# Designing a minibinder against a YcgL domain protein

The target was the YcgL domain-containing protein HKN58_04085 from Gammaproteobacteria.

Target sequence: MNAFKTPVSCSVYRSPRRDFTYLYVPADTDFDDLPKALLDAFGTPEFVLSVELTAERELAQEDARTVLQNIAAQGYHLQMPPGEDQGDLL

Starting binder sequence: SEEEEIFEVMYEILKGFSKEEREKIKKIAEEMLEKGENISFYKFIYKVAKEVGPSSRSQKLYGVARFFPGKNDEESLKEFLKLLKKLQ

Folding the sequences together gives this model.
Amino acid sequence: MNAFKTPVSCSVYRSPRRDFTYLYVPADTDFDDLPKALLDAFGTPEFVLSVELTAERELAQEDARTVLQNIAAQGYHLQMPPGEDQGDLL
Amino acid sequence: SEEEEIFEVMYEILKGFSKEEREKIKKIAEEMLEKGENISFYKFIYKVAKEVGPSSRSQKLYGVARFFPGKNDEESLKEFLKLLKKLQ
Repeated sequence: MNAFKTPVSCSVYRSPRRDFTYLYVPADTDFDDLPKALLDAFGTPEFVLSVELTAERELAQEDARTVLQNIAAQGYHLQMPPGEDQGDLL
Repeated sequence: SEEEEIFEVMYEILKGFSKEEREKIKKIAEEMLEKGENISFYKFIYKVAKEVGPSSRSQKLYGVARFFPGKNDEESLKEFLKLLKKLQ
């Protein structure tokens, strides 16, 4: 799955505990391998969609390169929502 | 194709709303297009989530919307409205 230059197949999940909070993981991720502190804060993941990511894919709120870098470094990417301070985040 | 898959996911989520909820979403989209300034697809979906009902369905819609295959925010909103009209 992790050939150079190939898209990374990801599964995207929504947090039931935090509004507009999403977790990106490789499609073959075993949730038991994710940090327990992350899952405790995130809650029971609710599946949203499967997506193929490349560094060039345009995302509304984030750079896909950052998402892929986080997945490579730690096995997941956590997207936090625009909050009451949305202007400060962007 | 990936584009077709995103459309299919979006369509399935929209089917989960009631007809009354979809009409509210349609009105929000039409008002935003009529105003014609500073159209933002993510702000549209966020407004939907707040006004039609903050729910897991609305938040799933928001999560998928970032992958919607429009070229810009107005185009994305127009494509979204086409999906709603298919459900009418």

All structures and binding effects described here were predicted by computation, and none was measured in an experiment.

## The fourth helix and its flanks

The first design was Q59K+F67W, both in the binder's fourth helix. Q59 had hydrogen-bonded to target R14, D19 and the F20 backbone, while F67 lay against target Y24, L49, V51 and L59. The pair came out far behind in the prediction. No reliable bound arrangement emerged. Lysine may have been repelled by target R14, but the two substitutions' effects could not be separated.

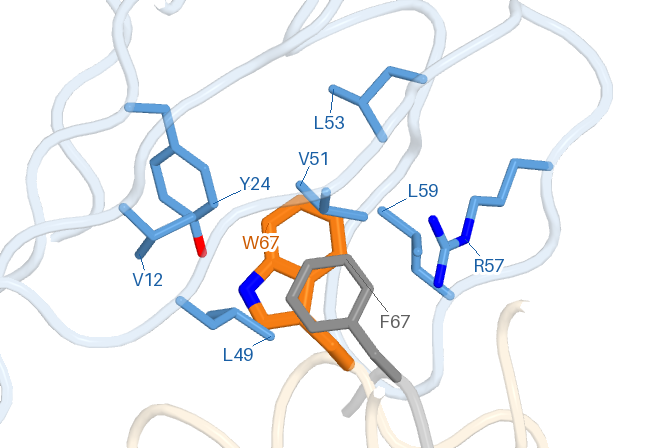
F67W is shown with target Y24, L49, V51 and L59, with the old side chain gray, the new one orange and target residues blue. Here and below, any dashes link polar atoms that lie close in one sampled model; the text goes by what most predictions agree on, which may be fewer bonds.

E2L+F67S changed the same phenylalanine along with E2, a first-helix residue salt-bridged to target R57. The result was a predicted loss. L2 still touched R57 without pairing with its charge, and serine only grazed the hydrophobic patch. Either change could have been responsible.

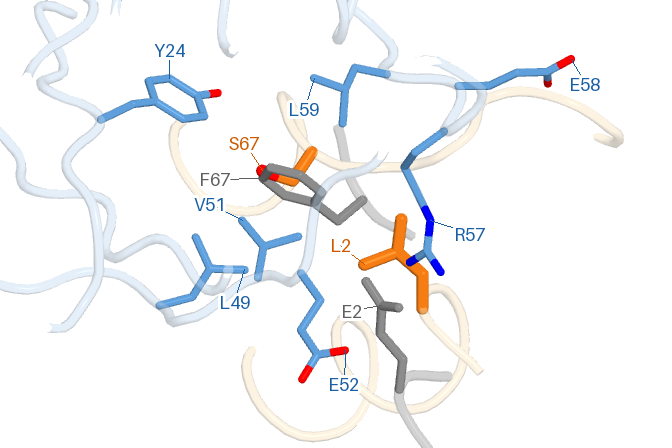
E2L+F67S is shown with target Y24, L49, V51, R57 and L59.

In Y42S+E79L, the binder's third-helix Y42 had only brushed target Q61, and its fifth-helix E79 had no lasting target contact. This design was predicted to impair binding. Binder S42 and Y62 both gained hydrogen bonds to Q61, so the contacts did not explain the loss.

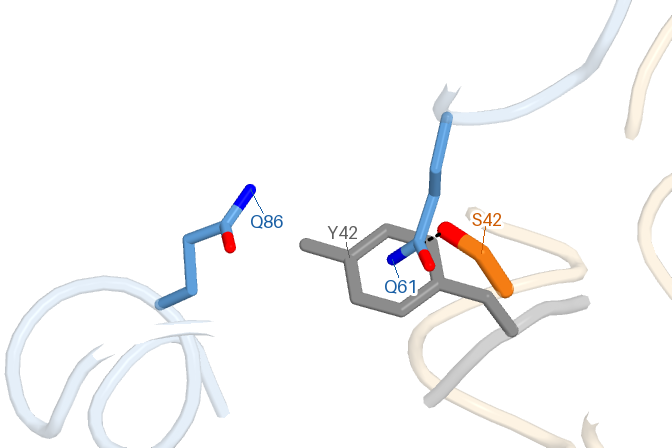
Y42S is shown beside target Q61 and Q86.

R66Q replaced a fourth-helix arginine that hydrogen-bonded to target Y24 and Q79 and formed a salt bridge with target E62. It brought a predicted gain and became the parent sequence, the base for subsequent designs. Q66 kept the bond to Q79 and paired its backbone with that of target A60, while binder Y46 reached target P82. A shorter, neutral polar side chain may have let the backbones approach more closely.

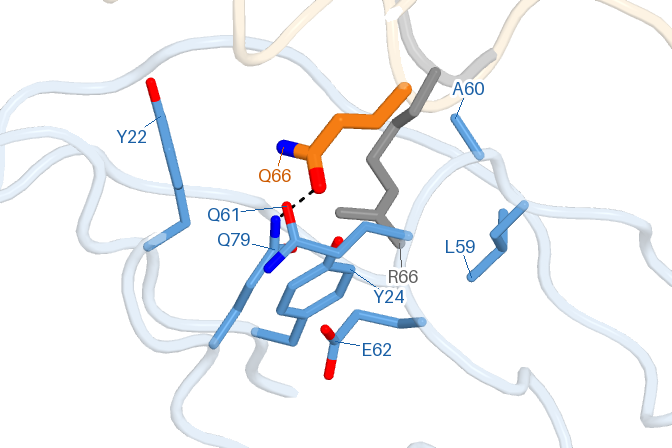
R66Q is shown among target Y24, A60, E62 and Q79.

Q66M then exchanged that glutamine, with its bonds to target A60 and Q79, for a nonpolar residue. It came out behind the parent sequence in the prediction. Methionine kept the backbone bond and rested against target Y22 and Q79, but the hydrogen bond to Q79 disappeared, as did binder Y46's contact with target P82. The site appeared to prefer an amide to a hydrophobic chain of similar size.

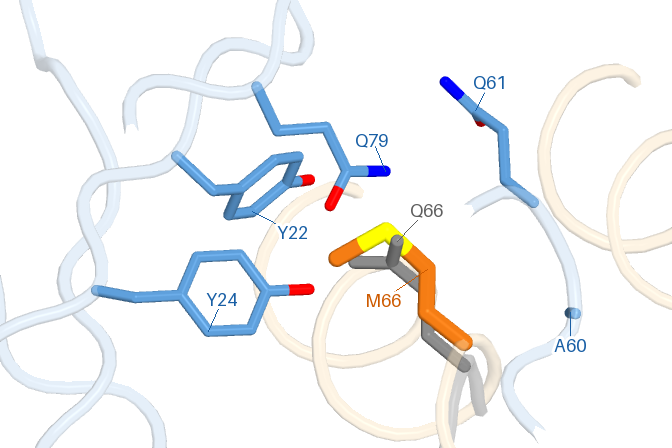
Q66M is shown with target Y22, A60 and Q79.

## The third helix

Y42W+Q66M combined that methionine with a change at binder Y42, which in the parent sequence touched target A60 and Q61 and hydrogen-bonded to target Q79. A predicted loss followed. W42 preserved the A60 and Q61 contacts, but neither new residue hydrogen-bonded to Q79. Since Q66M had already lost ground alone, tryptophan's share was uncertain.

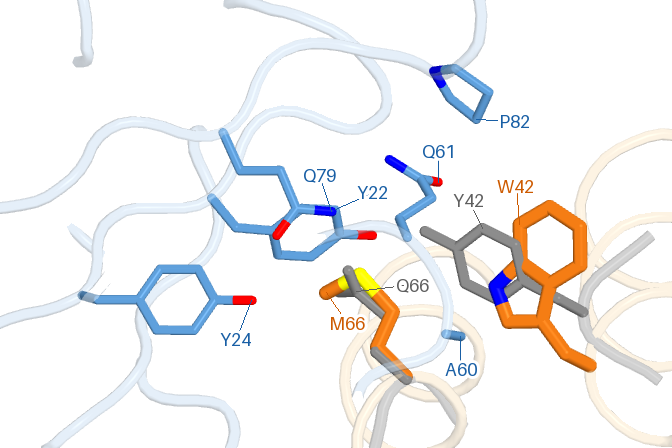
Y42W+Q66M is shown with target Y22, A60, Q61 and Q79.

A49L enlarged a binder alanine that sat against target F20. The substitution was predicted to impair binding. Leucine still touched F20, but binder Y46 and K50 no longer did. The small alanine probably left room for its neighbours to gather around the ring.

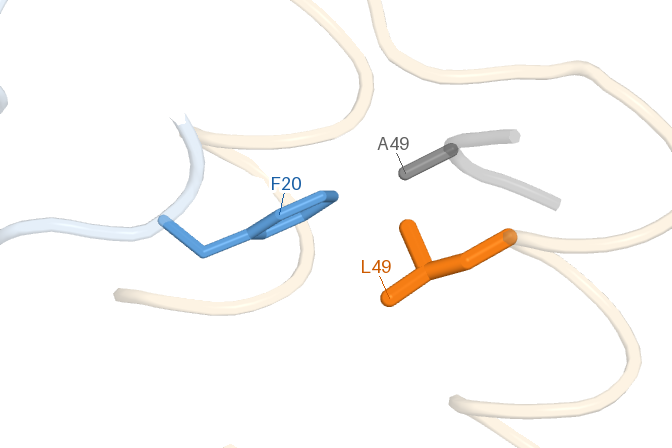
A49L is shown next to target F20.

## Around target R14 and E46

K60E+Y62Q altered the fourth helix, where K60 had touched target E46, and Y62 had contacted target F20, Y22 and P82 and hydrogen-bonded to target Q61. The predicted loss was large. E60 put a negative charge near E46, which lost its hydrogen bond from binder S56, and Q62 retained only the F20 and Y22 contacts. Charge repulsion and the missing aromatic ring may both have mattered.

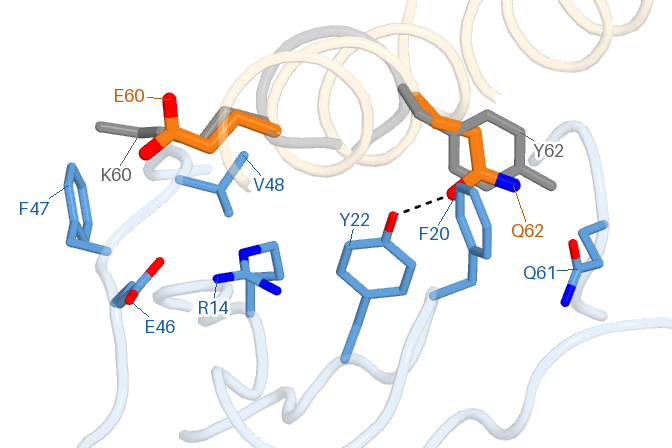
K60E+Y62Q is shown with target F20, Y22, E46 and Q61.

S56E replaced the fourth-helix serine that hydrogen-bonded to target E46. The prediction was essentially unchanged, and the parent sequence was kept. Glutamate lay close to the like charge of E46 but also reached target R14, which may have offset the repulsion.

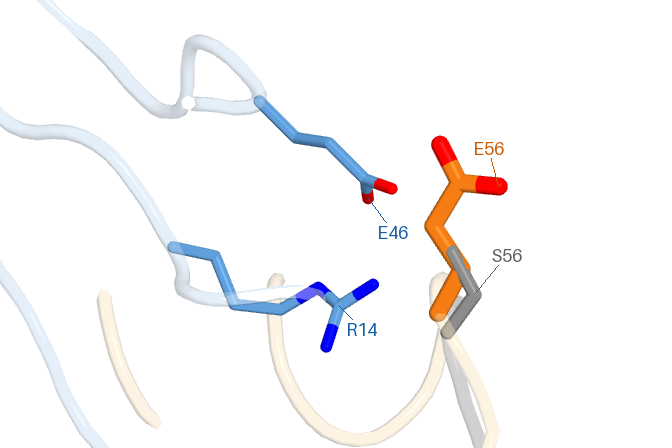
S56E is shown with target R14 and E46.

## The hydrophobic patch and target A60

In F67W+F68H, binder F67 had rested on target V12, Y24, L49, V51 and L59, whereas the adjacent loop residue F68 had no persistent target contact. This design came out far ahead in the prediction, and both substitutions joined R66Q in the parent sequence. W67 gave up L49 but reached target L53 and R57, and H68 made a backbone hydrogen bond with target A60. Binder K60 also engaged target V48 and the F47 backbone. Either the broader ring or the more polar loop residue could have helped.

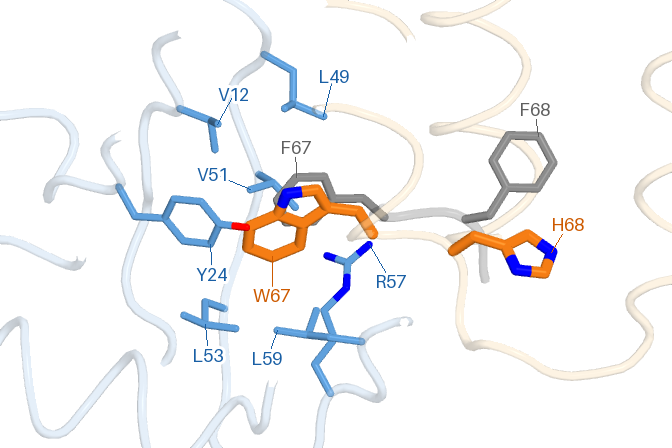
F67W+F68H is shown with target V12, Y24, V51, L53, R57 and L59.

Y42L+E74K removed the binder tyrosine that hydrogen-bonded to target Q79 and reversed a fifth-helix charge with no regular target partner. It was predicted to impair binding. Leucine still met target A60 and Q61 but could not bond to Q79, and K74 stayed out of contact. The missing hydroxyl was a plausible cause, though E74K could have contributed.

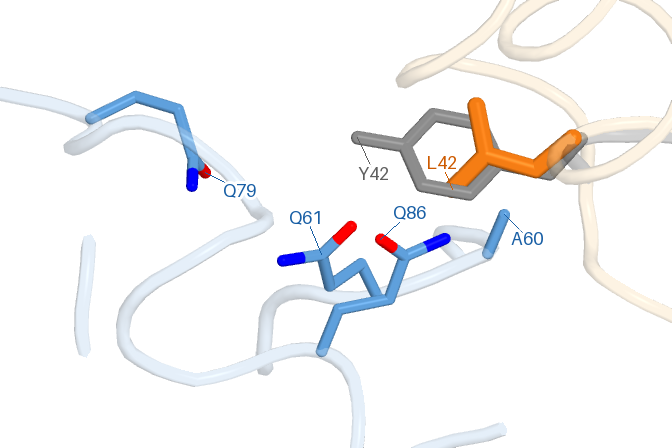
Y42L is shown with target A60, Q61 and Q79.

Q66W changed a glutamine that now nestled against target L59, Q61 and E62 and hydrogen-bonded to the target backbone from A60 to E62. The design fell far behind in the prediction. Tryptophan reached target Y24 and V67 and bonded to target Q79, but of the bonds to that backbone stretch, only the main-chain pairing with A60 survived. Binder Y42 also lost its bond to Q79. The bulky ring probably could not reproduce the amide's close polar fit.

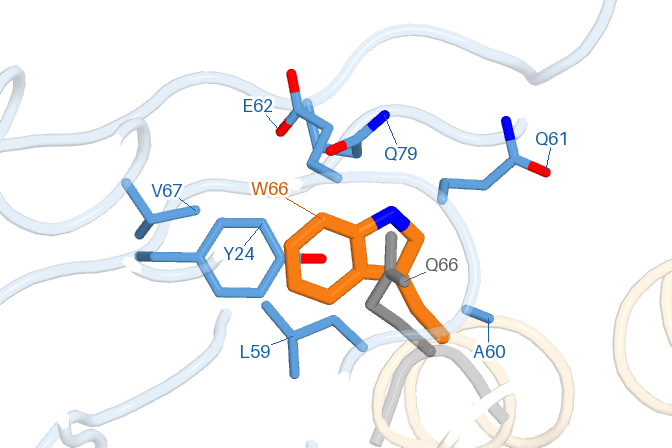
Q66W is shown among target Y24, A60, E62, V67 and Q79.

W67F restored phenylalanine in place of the tryptophan spanning target V12, Y24, V51, L53, R57 and L59. The prediction stayed about level, so W67 remained in the parent sequence. Phenylalanine covered much the same patch, which suggested that F68H had supplied much of the earlier gain. The contacts did not reveal how, since binder H68 lost its backbone bond to target A60 here without evident cost.

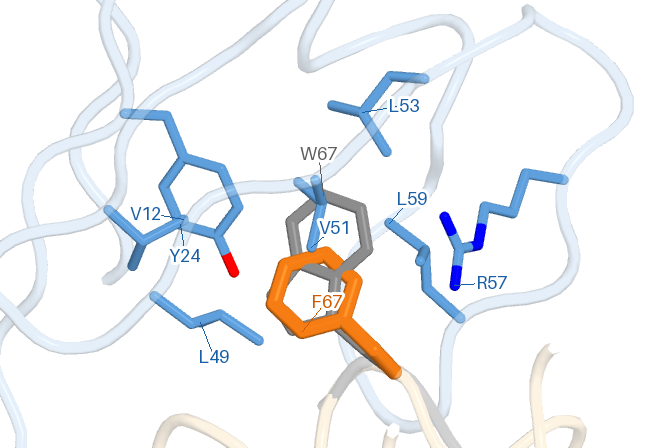
W67F is shown with target V12, Y24, L49, V51, L53 and L59.

## The loop by target F20 and the outer helices

P54K replaced a proline in the loop before the fourth helix, where it had touched target D19 and F20. This gave a large predicted loss. Lysine left F20 and scarcely reached D19, and binder K60 lost its bond to the target F47 backbone. Proline's rigid ring likely both shaped the loop and supplied a contact surface.

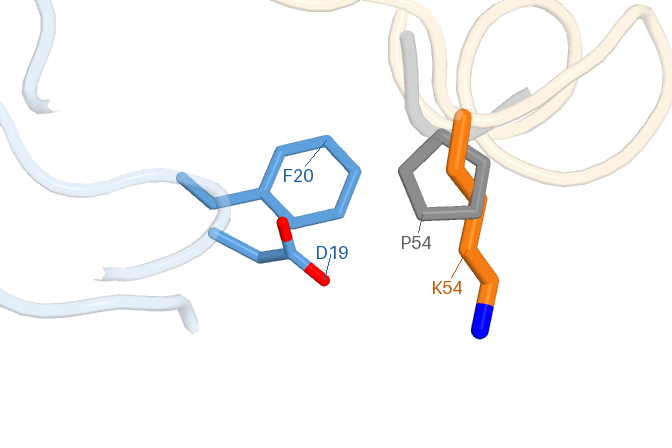
P54K is shown beside target D19 and F20.

M32L+K35M changed two second-helix residues, neither in sustained contact with the target. Predicted binding was about the same, and the pair was not carried forward. The new residues also stayed off the interface, which probably explained the tolerance.

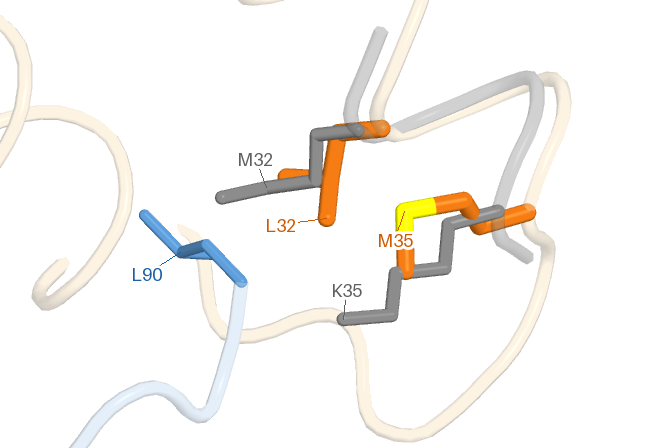
M32L+K35M is shown with target L90.

S76T added a methyl group to a fifth-helix serine that had no stable target contact. It came out behind in the prediction. Threonine had no such contact either, but binder K47 parted from target L90, and binder K60 from target F47 and V48. The branched side chain may have shifted the helices, although no direct contact accounted for the result.

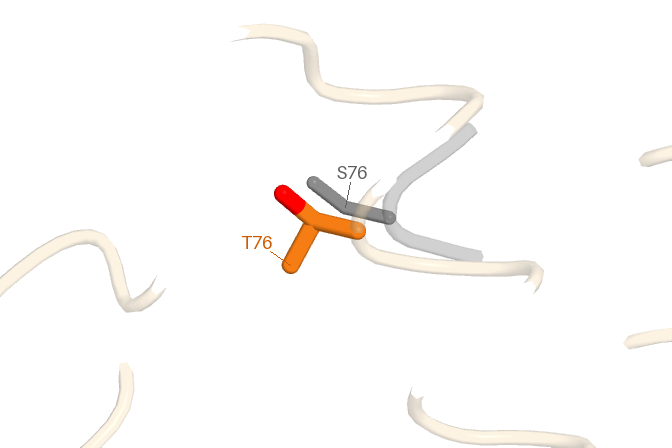
S76T is shown with no target residue near enough to draw.

## The interface as a whole

The best design was R66Q+F67W+F68H, which came out far ahead of the starting binder in the prediction.

Final binder sequence: SEEEEIFEVMYEILKGFSKEEREKIKKIAEEMLEKGENISFYKFIYKVAKEVGPSSRSQKLYGVAQWHPGKNDEESLKEFLKLLKKLQ

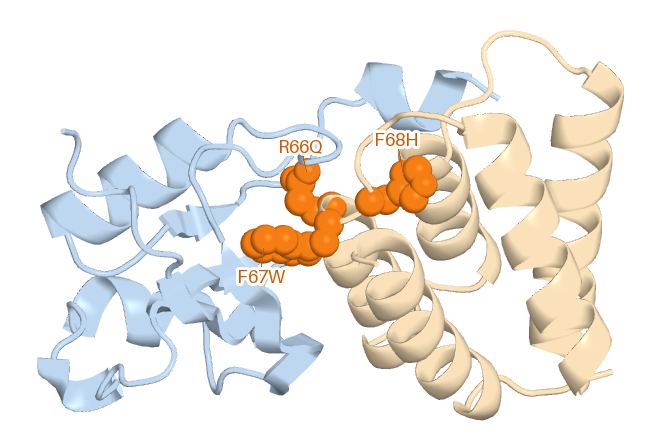
The final complex is shown with the target pale blue, the binder pale orange and the side chains of R66Q+F67W+F68H as orange spheres.

The predictions favored an interface centred on the binder's fourth helix. At position 66, glutamine, able to hydrogen-bond along target A60 to E62, was preferred to arginine, methionine or tryptophan. Position 67 suited either phenylalanine or tryptophan over the patch around target Y24, V51 and L59, with histidine apparently helpful at binder position 68. Around target F20, the predictions favored a small A49 and a rigid P54.

They also supported keeping binder E2 by target R57, the tyrosines at 42 and 62, the amide of Q59, and K60 near target E46, although these were changed only in paired substitutions. The changes to avoid, by these predictions, were added bulk at 49 or 66, lysine in place of the loop proline, and probably serine at 67 or an acid at 60. Even away from the interface, a change as small as S76T carried a predicted cost.